Q: The target is a RimJ/RimL family protein N-acetyltransferase from Micrococcales, with this sequence: MGLPTAQRIVFREMTTADLDLVHSLLGDPQVMAFYPRPKTLEECALWIRRNRDSYAALGFGLWILEDLSGRFLGECGLILQDINGGKVEVGYHLSPSAQGRGYAAEAARACIEFAREKDIGDLIAIIDPANAASRAVALSAGMSWWRNEIVFGGQKEIYRIVLSASAVSFAT

The starting antibody Fv, numbered sequentially along each chain, is: VH: QVQLVQSGAEVKKPGASVKVSCKASGYTFTNHFMHWVRQAPGQRLEWMGDIFPKTDDTGYNQKFKGRVTITRDTSASTAYMELSSLRSEDTAVYYCARGYDYALASWGQGTLVTVSS VL: DIVMTQSPLSLPVTPGEPASISCRSRQSLSGHYYPNLVAWYLQKPGQSPQLLIYKGSNRASGVPDRFSGSGSGTDFTLKISRVEAEDVGVYYCFQTMYMPYTFGGGTKLEIK

Co-folded model of the target and the binder:
């Protein structure tokens, strides 16, 4: 199984050794502004367990992002969601120091190409209506608004990109 | 179809150990958490811990951490739970359950462990 | 540990009538990147528990549509629209938002 490839970004799998790094990201209130609270260290350990399970079962998950010099940028990847009969979501979180430099959009585009290579028919992004930064990333990556939906305890904006004709057929 | 078949009932004395097995079939054993849950007579269900068989990553309820060990044999598609330093209050039915979507989706038949002095 | 408070503890129901079981916690069991991390189980007399509802409101495979789950945050509800004799047993809610994972105290449903 390969990893997404990008110009300025190296993707790598999470391990339990990444606990402190993941906690520095998902424990940050700025990163987690559209979530009820930042994750504790214990919740980050669970987050890593889930992503490691996902790599093994599906060949994808959220990956650690580093720049070419090995500096941590955040996470981005693909998550199977039990929405609309099963959809693959692209998700992304960047550290504050990496934000505003086009890294999230570049990583999301790389994940989209990875999904195309794995014959995934479409991708979605599930975005809090108040999260303008996440919306901008989805649009910059070539996704477009698909619909609004009440999922995961609240109203969400769903962005979508079609990767094959078969994905279009189940949408009708 | 998913099946979880547990080892048979056990009678133990206080201070001994017990090891319960759970043989899985009907799914890819290495790709799902295996959870252990117990139920003392007339009491609620109680989560003991879990393991992700592919990575050997384990999580334990702190109530049992010093006494419970969860292991697996991936070549046999079998998980194990060992509880040491048994007490009379450890008398219970012990279940294995396959994790799926944050839930315990499939359950073994249960193993009665009786600890009597 | 997260205390999952179920009510009622005992629920006698006339067949054909609805039933409702409540599960409450002091802490929220919902999050943005986590679905509602609450599940519901039925343990029929002499049997292993069986999954009814996961992630707050999703029916498990093979569970009749008379069972439904709802709620978010700290309050979750299991409803049975029309109770049948085969529904007798003890119902448990279960949370996986916080370690250690914890069950509610149970609700014994009986036919009166």
């Amino acid at each position: 199984m390969g990893l997404p490839t990008a110009q300025r970004i190296v993707f790598r799998e999470m391990t339990t050794a990444d606990l402190d790094l993941v906690h520095s990201l998902l424990g940050d209130p700025q990163v987690m502004a559209f979530y009820p609270r930042p994750k504790t260290l214990e919740e980050c350990a669970l987050w890593i367990r889930r992503n490691r399970d996902s790599y093994a079962a599906l060949g994808f998950g959220l990956w650690i992002l580093e720049d070419l010099s090995g500096r941590f940028l955040g996470e981005c990847g693909l998550i199977l969601q039990d929405i609309n009969g099963g959809k693959v979501e692209v998700g992304y979180h960047l550290s504050p120091s990496a934000q505003g430099r086009g890294y999230a959009a570049e990583a999301a585009r790389a994940c989209i190409e990875f999904a195309r290579e794995k014959d995934i028919g479409d991708l979605i992004a599930i975005i809090d209506p108040a999260n303008a930064a996440s919306r901008a990333v989805a649009l910059s990556a070539g996704m477009s608004w698909w619909r609004n939906e009440i999922v995961f305890g609240g109203q969400k904006e769903i962005y979508r990109i079609v990767l094959s004709a078969s994905a279009v057929s189940f949408a009708t | 179809q998913v099946q979880l078949v547990q080892s048979g009932a056990e009678v133990k004395k206080p201070g001994a150990s017990v090891k319960v097995s759970c043989k899985a079939s009907g799914y890819t054993f290495t790709n799902h958490f295996m959870h252990w849950v117990r139920q003392a007579p007339g009491q609620r269900l109680e989560w003991m811990g879990d393991i992700f068989p592919k990575t050997d990553d384990t999580g334990y309820n702190q109530k049992f951490k010093g006494r419970v060990t969860i292991t697996r044999d991936t070549s046999a598609s079998t998980a194990y739970m060992e509880l040491s330093s048994l007490r009379s209050e450890d008398t219970a039915v012990y279940y294995c359950a396959r994790g799926y979507d944050y839930a315990l989706a499939s359950w073994g038949q249960g193993t009665l462990v009786t600890v009597s002095s | 540990d997260i205390v999952m408070t179920q009510s009622p503890l005992s629920l006698p129901v006339t067949p054909g009538e609805p039933a409702s079981i409540s599960c409450r916690s002091r802490q929220s069991l919902s999050g943005h990147y986590y679905p509602n991390l609450v599940a519901w189980y039925l343990q029929k007399p002499g049997q292993s528990p069986q999954l009814l509802i996961y992630k707050g409101s999703n029916r498990a495979s093979g569970v009749p549509d008379r069972f439904s789950g709802s709620g978010s945050g700290t309050d979750f509800t299991l409803k049975i629209s029309r109770v049948e004799a085969e529904d007798v047993g003890v119902y448990y809610c279960f949370q996986t938002m916080y370690m250690p994972y914890t069950f509610g105290g149970g609700t014994k449903l009986e036919i009166k």

A: All structures and binding effects here are computed, not measured.

Q: Is the variant with light Y33W and light N58L expected to bind the target less well than the starting design?

A: No, comparable binding is predicted, and the starting design remains the running best. Light Tyr33, in CDR-L1, packs against target Trp47 and His93, while light Asn58, in CDR-L2, has no lasting contact. Tryptophan keeps an aromatic ring, but the variant cannot be placed reliably, so its contacts are unknown.

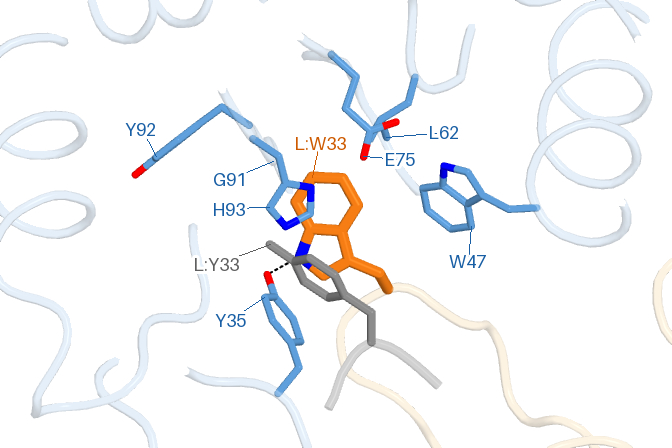
Light Y33W with target Trp47 and His93, the old side chain in gray, the new one in orange and target residues in blue. Here and below, any dashes link polar atoms that lie close in one sampled model; the description keeps to bonds found in a majority of the models.

Q: Do heavy Y102K and light Y98F reduce the binder's predicted affinity for the target?

A: Yes, predicted affinity decreases, and neither is kept. Heavy Tyr102, in CDR-H3, lies against target Arg50 and hydrogen-bonds to it. Lysine would replace that ring with a positive charge beside another, a plausible cost. Light Tyr98, in CDR-L3, has no stable contact to lose, but the variant's pose is too uncertain to assign blame.

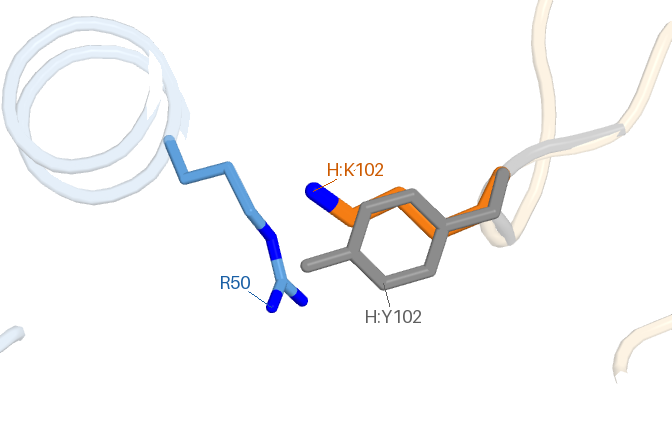
Heavy Y102K with target Arg50, overlaid on the earlier design's pose.

Q: What happens to binding in the variant with heavy F33R and light S30E?

A: It is predicted to go up sharply, making this the running best. Heavy Phe33, in CDR-H1, only grazes target Arg49. Arginine packs against that residue and forms a salt bridge with Asp53, one turn along the same target helix, which may outweigh the nearby like charge. In CDR-L1, light Glu30 rests on target Pro36, where serine had no regular partner.

The whole pose also shifts. Heavy Lys54 gains a hydrogen bond to the backbone of target Ala56, and light Tyr33 now packs on target Gly91 and hydrogen-bonds to His93. The gain belongs to the pair of mutations together.

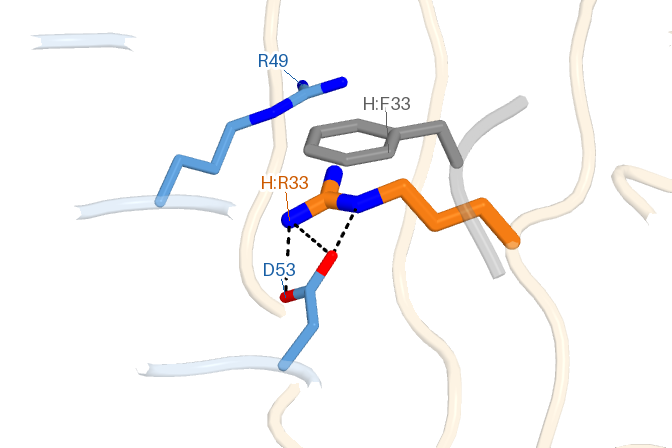
Heavy F33R with target Arg49 and Asp53.

Q: What would you expect heavy K54E and light H32E to do to the strength of binding, if anything?

A: They are predicted to weaken it greatly, so the running best stands. Heavy Lys54, in CDR-H2, packs on target Ala56 and donates a hydrogen bond to its backbone. Glutamate cannot donate that bond and hardly reaches the residue. Light Glu32, in CDR-L1, keeps the histidine's packing on target Tyr35 and adds a salt bridge to Lys39 and a hydrogen bond to His93. Elsewhere, heavy Asn31 gains target Ala57 and light Tyr34 loses target Arg50. The new polar contacts apparently do not cover the losses.

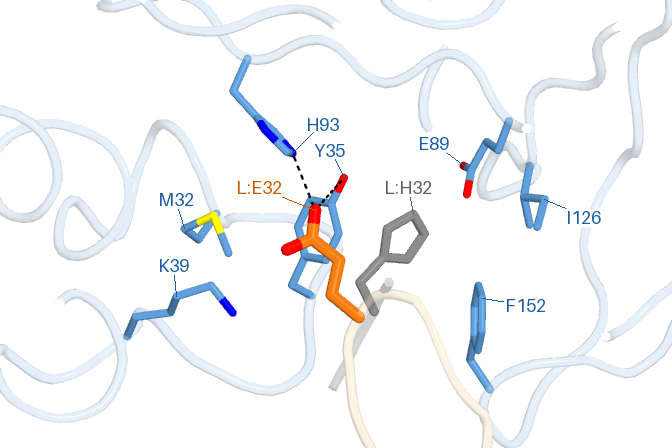
Light H32E with target Tyr35, Lys39 and His93.

Q: Does the variant with heavy Y100E and light Y98H outperform the running best at binding?

A: Yes, it is predicted to outperform it, and both mutations carry forward. In CDR-H3, heavy Glu100 keeps the tyrosine's packing on target Ile83 but loses its packing and hydrogen bond with Asn84. Light Tyr98 by now packs against and hydrogen-bonds to target Arg37 and Glu43, and histidine retains only Glu43. Heavy Asn31 picks up target Ala57. Histidine is a reasonable partner for a carboxylate, but these contacts do not really explain the improvement.

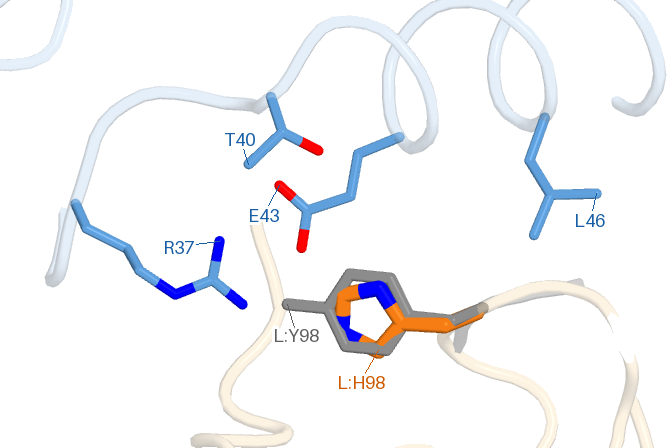
Light Y98H with target Arg37 and Glu43.

Q: Is the variant with light Y33I and light K55Q expected to bind less well than the running best?

A: Yes, much weaker binding is predicted, and both are dropped. Light Tyr33 sits among target Trp47, Leu62, Ile79, Gly91 and His93, hydrogen-bonding to His93 and, through its backbone, to Gln81. Isoleucine lacks the flat ring and hydroxyl that seem to suit this partly polar pocket. Light Lys55, in CDR-L2, also bonds to the backbone of target Gln81. No dependable pose emerges, and either mutation could be responsible.

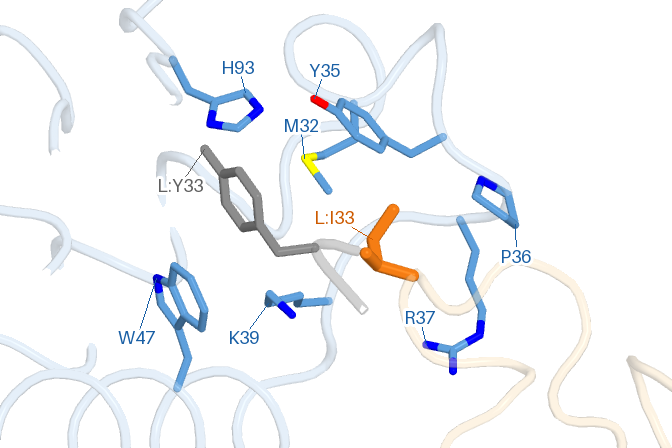
Light Y33I with target Tyr35, Trp47 and His93, overlaid on the earlier design's pose.

Q: Do heavy D50E and heavy D101M reduce predicted affinity?

A: Yes, computed affinity falls steeply, and the running best is unchanged. In CDR-H2, heavy Glu50 preserves the aspartate's salt bridge to target Arg49. In CDR-H3, heavy Asp101 packs on target Ile83 close to the like charge of Asp82. Methionine removes that repulsion and packs on Asp82 instead. Heavy Asp57 also moves away from target Asp53 to pair with Arg49.

The charges look better, but heavy Arg33 stops packing on target Arg49, and heavy Glu100 leaves target Ile83. The longer side chains may disturb the fit of their neighbors.

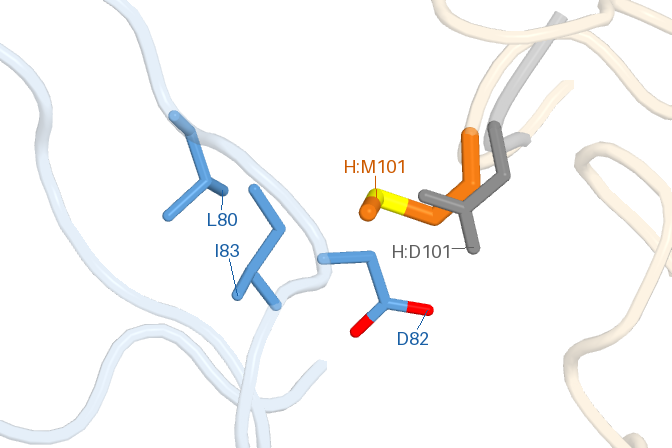
Heavy D101M with target Asp82 and Ile83.

Q: What happens to binding with heavy D57S and light T96L?

A: It is predicted to go down a long way, so neither is retained. Serine would relieve the like-charge pairing of heavy Asp57, in CDR-H2, with target Asp53. Light Thr96, in CDR-L3, bonds to target Arg50 through its backbone, which leucine could do in principle. The variant has no trustworthy pose, and the old contacts leave the loss unexplained.

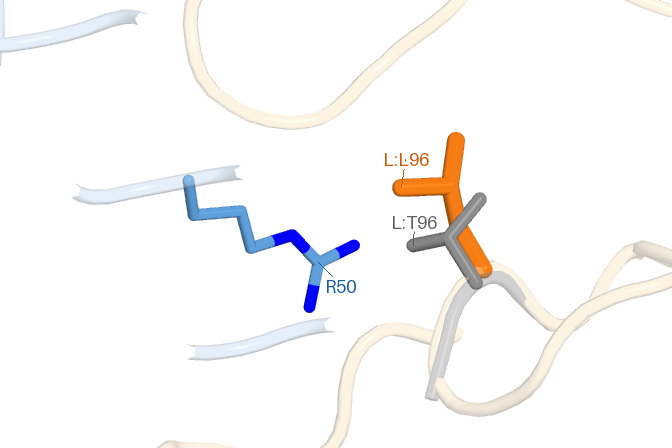
Light T96L with target Arg50, overlaid on the earlier design's pose.

Q: What would you expect from heavy K54L and light Y101A?

A: Much weaker binding is predicted, and the running best stays. Leucine cannot make the hydrogen bond from heavy Lys54 to the backbone of target Ala56. Alanine likewise cannot make the one from light Tyr101, in CDR-L3, to target Arg49. Both bonds hold the same target helix, which may be why the model finds no convincing placement.

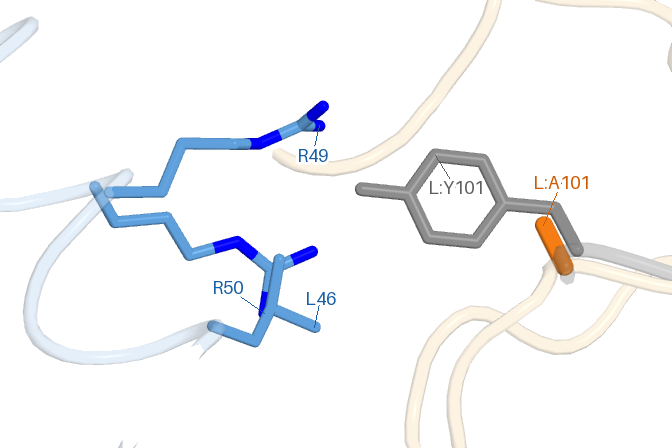
Light Y101A with target Leu46, Arg49 and Arg50, overlaid on the earlier design's pose.

Q: Does the variant with heavy R33G and light Y34V outperform the running best?

A: No, it is predicted to underperform by a wide margin and is set aside. Glycine removes the side chain that pairs with target Asp53 and packs on Arg49. In CDR-L1, valine shortens light Tyr34, which lies against target Trp47 and Ile79. The resulting pose is uncertain, but lost reach at either site could account for the drop.

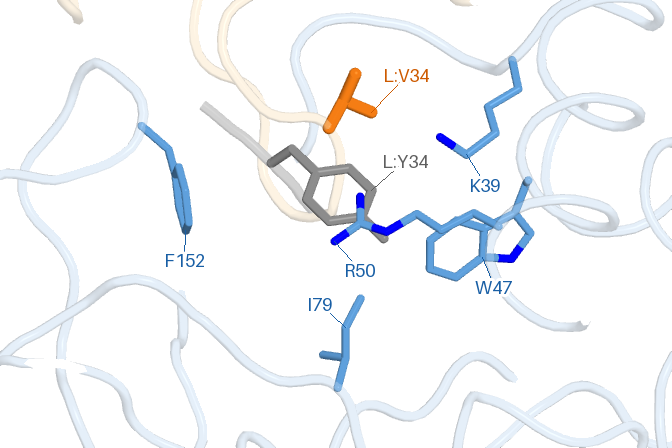
Light Y34V with target Trp47 and Ile79.

Q: Is the variant with heavy K54R and light Y101A expected to bind less well than the running best?

A: Yes, far weaker binding is expected, and neither is adopted. Arginine keeps the charge of heavy Lys54 and could still donate a hydrogen bond to target Ala56, yet no reliable pose results. Light Y101A has now accompanied both leucine and arginine with the same outcome. That casts suspicion on the lost bond to target Arg49, although heavy position 54 might also tolerate neither replacement.

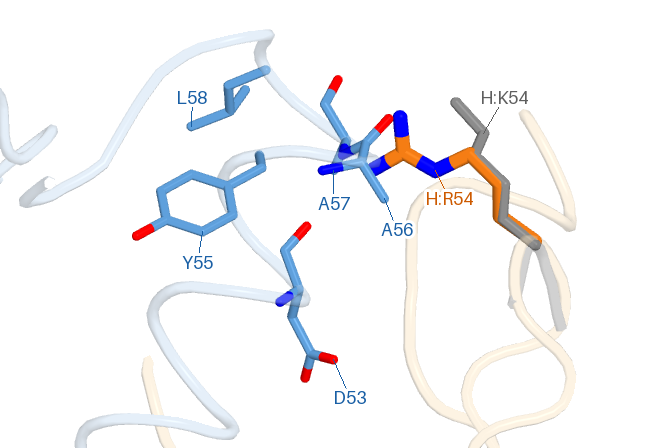
Heavy K54R with target Asp53, Ala56 and Ala57, overlaid on the earlier design's pose.

Q: Do heavy F52V and heavy D101E reduce predicted affinity?

A: Yes, modelled affinity decreases heavily, leaving the running best in place. Heavy Phe52, in CDR-H2, covers target Asp53 and Ala56, and valine offers much less surface to that helix. Glutamate at heavy position 101 lengthens the side chain without removing the negative charge near target Asp82. With the pose unresolved, the two effects cannot be separated.

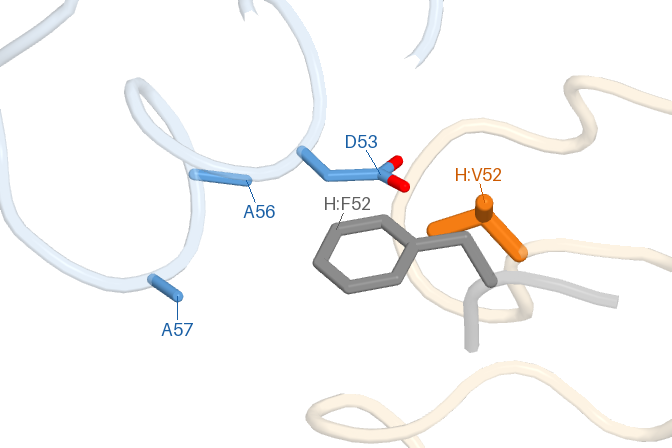
Heavy F52V with target Asp53, Ala56 and Ala57.

Q: What happens to binding with heavy R33F and light H98Y?

A: It is expected to fall sharply, so these reversions to starting residues are not kept. Phenylalanine cannot form the salt bridge to target Asp53, and tyrosine replaces the histidine bonded to target Glu43. The variant cannot be positioned with confidence. Since light Tyr98 was present during the earlier large gain, losing heavy Arg33 seems the likelier cause.

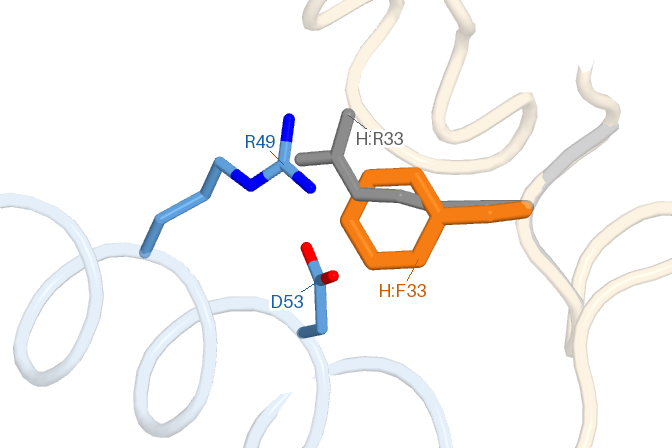
Heavy R33F with target Arg49 and Asp53, overlaid on the earlier design's pose.

Q: What would you expect heavy D101E and light Y101H to do to binding?

A: They are predicted to weaken it substantially, and the running best holds. Heavy Glu101 stays near the like charge of target Asp82 but loses the packing on Ile83, as does heavy Glu100. Light His101 only brushes target Leu46 and Arg49, apparently too short for the tyrosine's hydrogen bond. Farther away, light Tyr33 loses its packing on target Leu62 and its bond to His93, suggesting that the disturbance spreads across the interface.

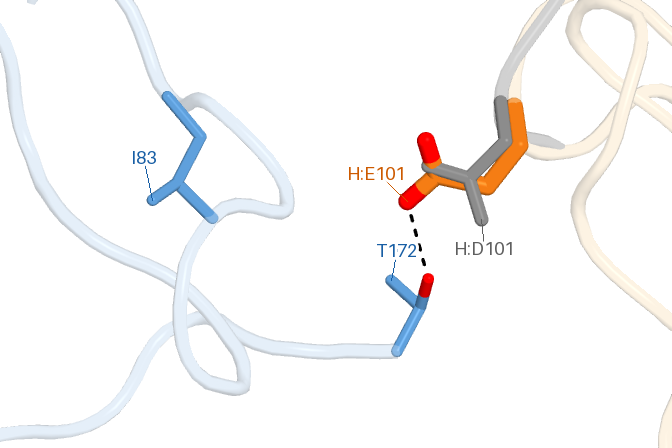
Heavy D101E with target Ile83 and Thr172.

Q: Does the variant with light E30S and light P35L outperform the running best?

A: Yes, it is predicted to bind better and becomes the running best. Restored light Ser30 keeps the contact with target Pro36 and adds Phe152. Light Pro35 packed on Phe152, whereas leucine only skims target Trp47, Gln81 and Phe152.

Most gains lie elsewhere in CDR-L1. Light Ser28 packs on target Arg37, light His32 hydrogen-bonds to target Glu75, and light Tyr33 packs on that glutamate, although light Tyr34 leaves target Trp47. Removing proline may let the loop settle differently, but neither mutation is tested alone.

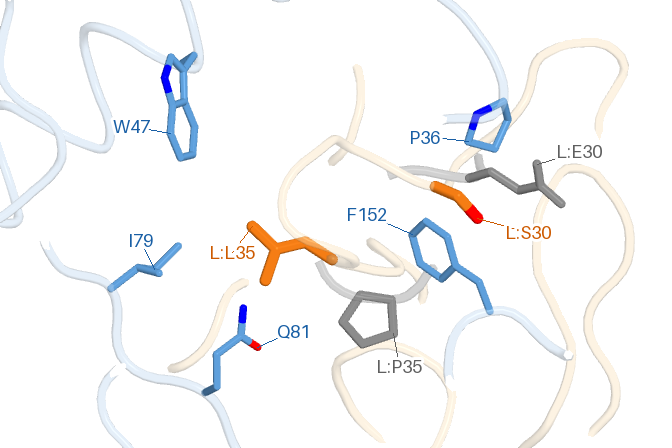
Light E30S and light P35L with target Pro36, Trp47, Gln81 and Phe152.

Q: Which design is best overall?

A: That last variant, which carries heavy F33R and Y100E with light P35L and Y98H. It has a confidently modelled interface and far better predicted binding than the start. Its sequence is: VH: QVQLVQSGAEVKKPGASVKVSCKASGYTFTNHRMHWVRQAPGQRLEWMGDIFPKTDDTGYNQKFKGRVTITRDTSASTAYMELSSLRSEDTAVYYCARGEDYALASWGQGTLVTVSS VL: DIVMTQSPLSLPVTPGEPASISCRSRQSLSGHYYLNLVAWYLQKPGQSPQLLIYKGSNRASGVPDRFSGSGSGTDFTLKISRVEAEDVGVYYCFQTMHMPYTFGGGTKLEIK

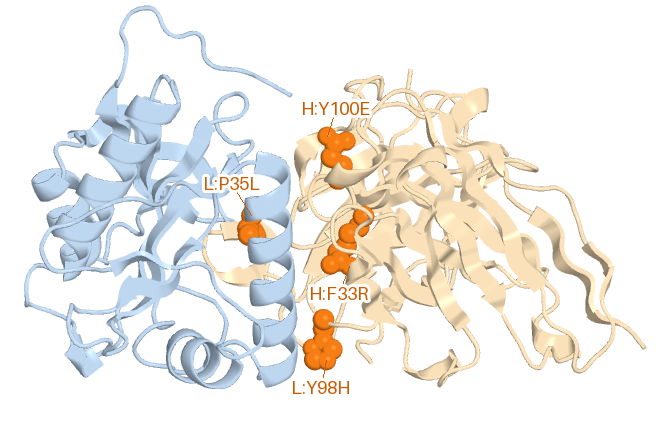
The whole final complex, with the target in pale blue, the binder in pale orange and side chains that differ from the start as orange spheres.

Q: What does this target want from a binder?

A: The predictions favor a grip on two regions, though paired mutations make each position's role an inference. One is the target helix running through Glu42 to Ala57. Its Asp53 suits a long positive side chain, heavy Arg33, while its Arg49 suits the carboxylate of heavy Asp50 and the hydroxyl of light Tyr101. Heavy Phe52 and Tyr102 supply aromatic packing, heavy Lys54 donates to the backbone of target Ala56, and light His98 bonds to target Glu42 and Glu43.

The other is the pocket around target Trp47, Glu75 and His93, where the predictions favor rings that can also hydrogen-bond, light His32 and Tyr33. Beside them, light Tyr34 packs on target Tyr35, Ile126 and Phe152, with serine at light position 30 and leucine at 35 in the best loop.

The predictions disfavor variants that shrink these aromatic residues, remove heavy Arg33, replace heavy Lys54 or lengthen heavy Asp101. They also caution against judging by charge alone, since adding a salt bridge or relieving a repulsion does not help here when neighboring contacts are lost.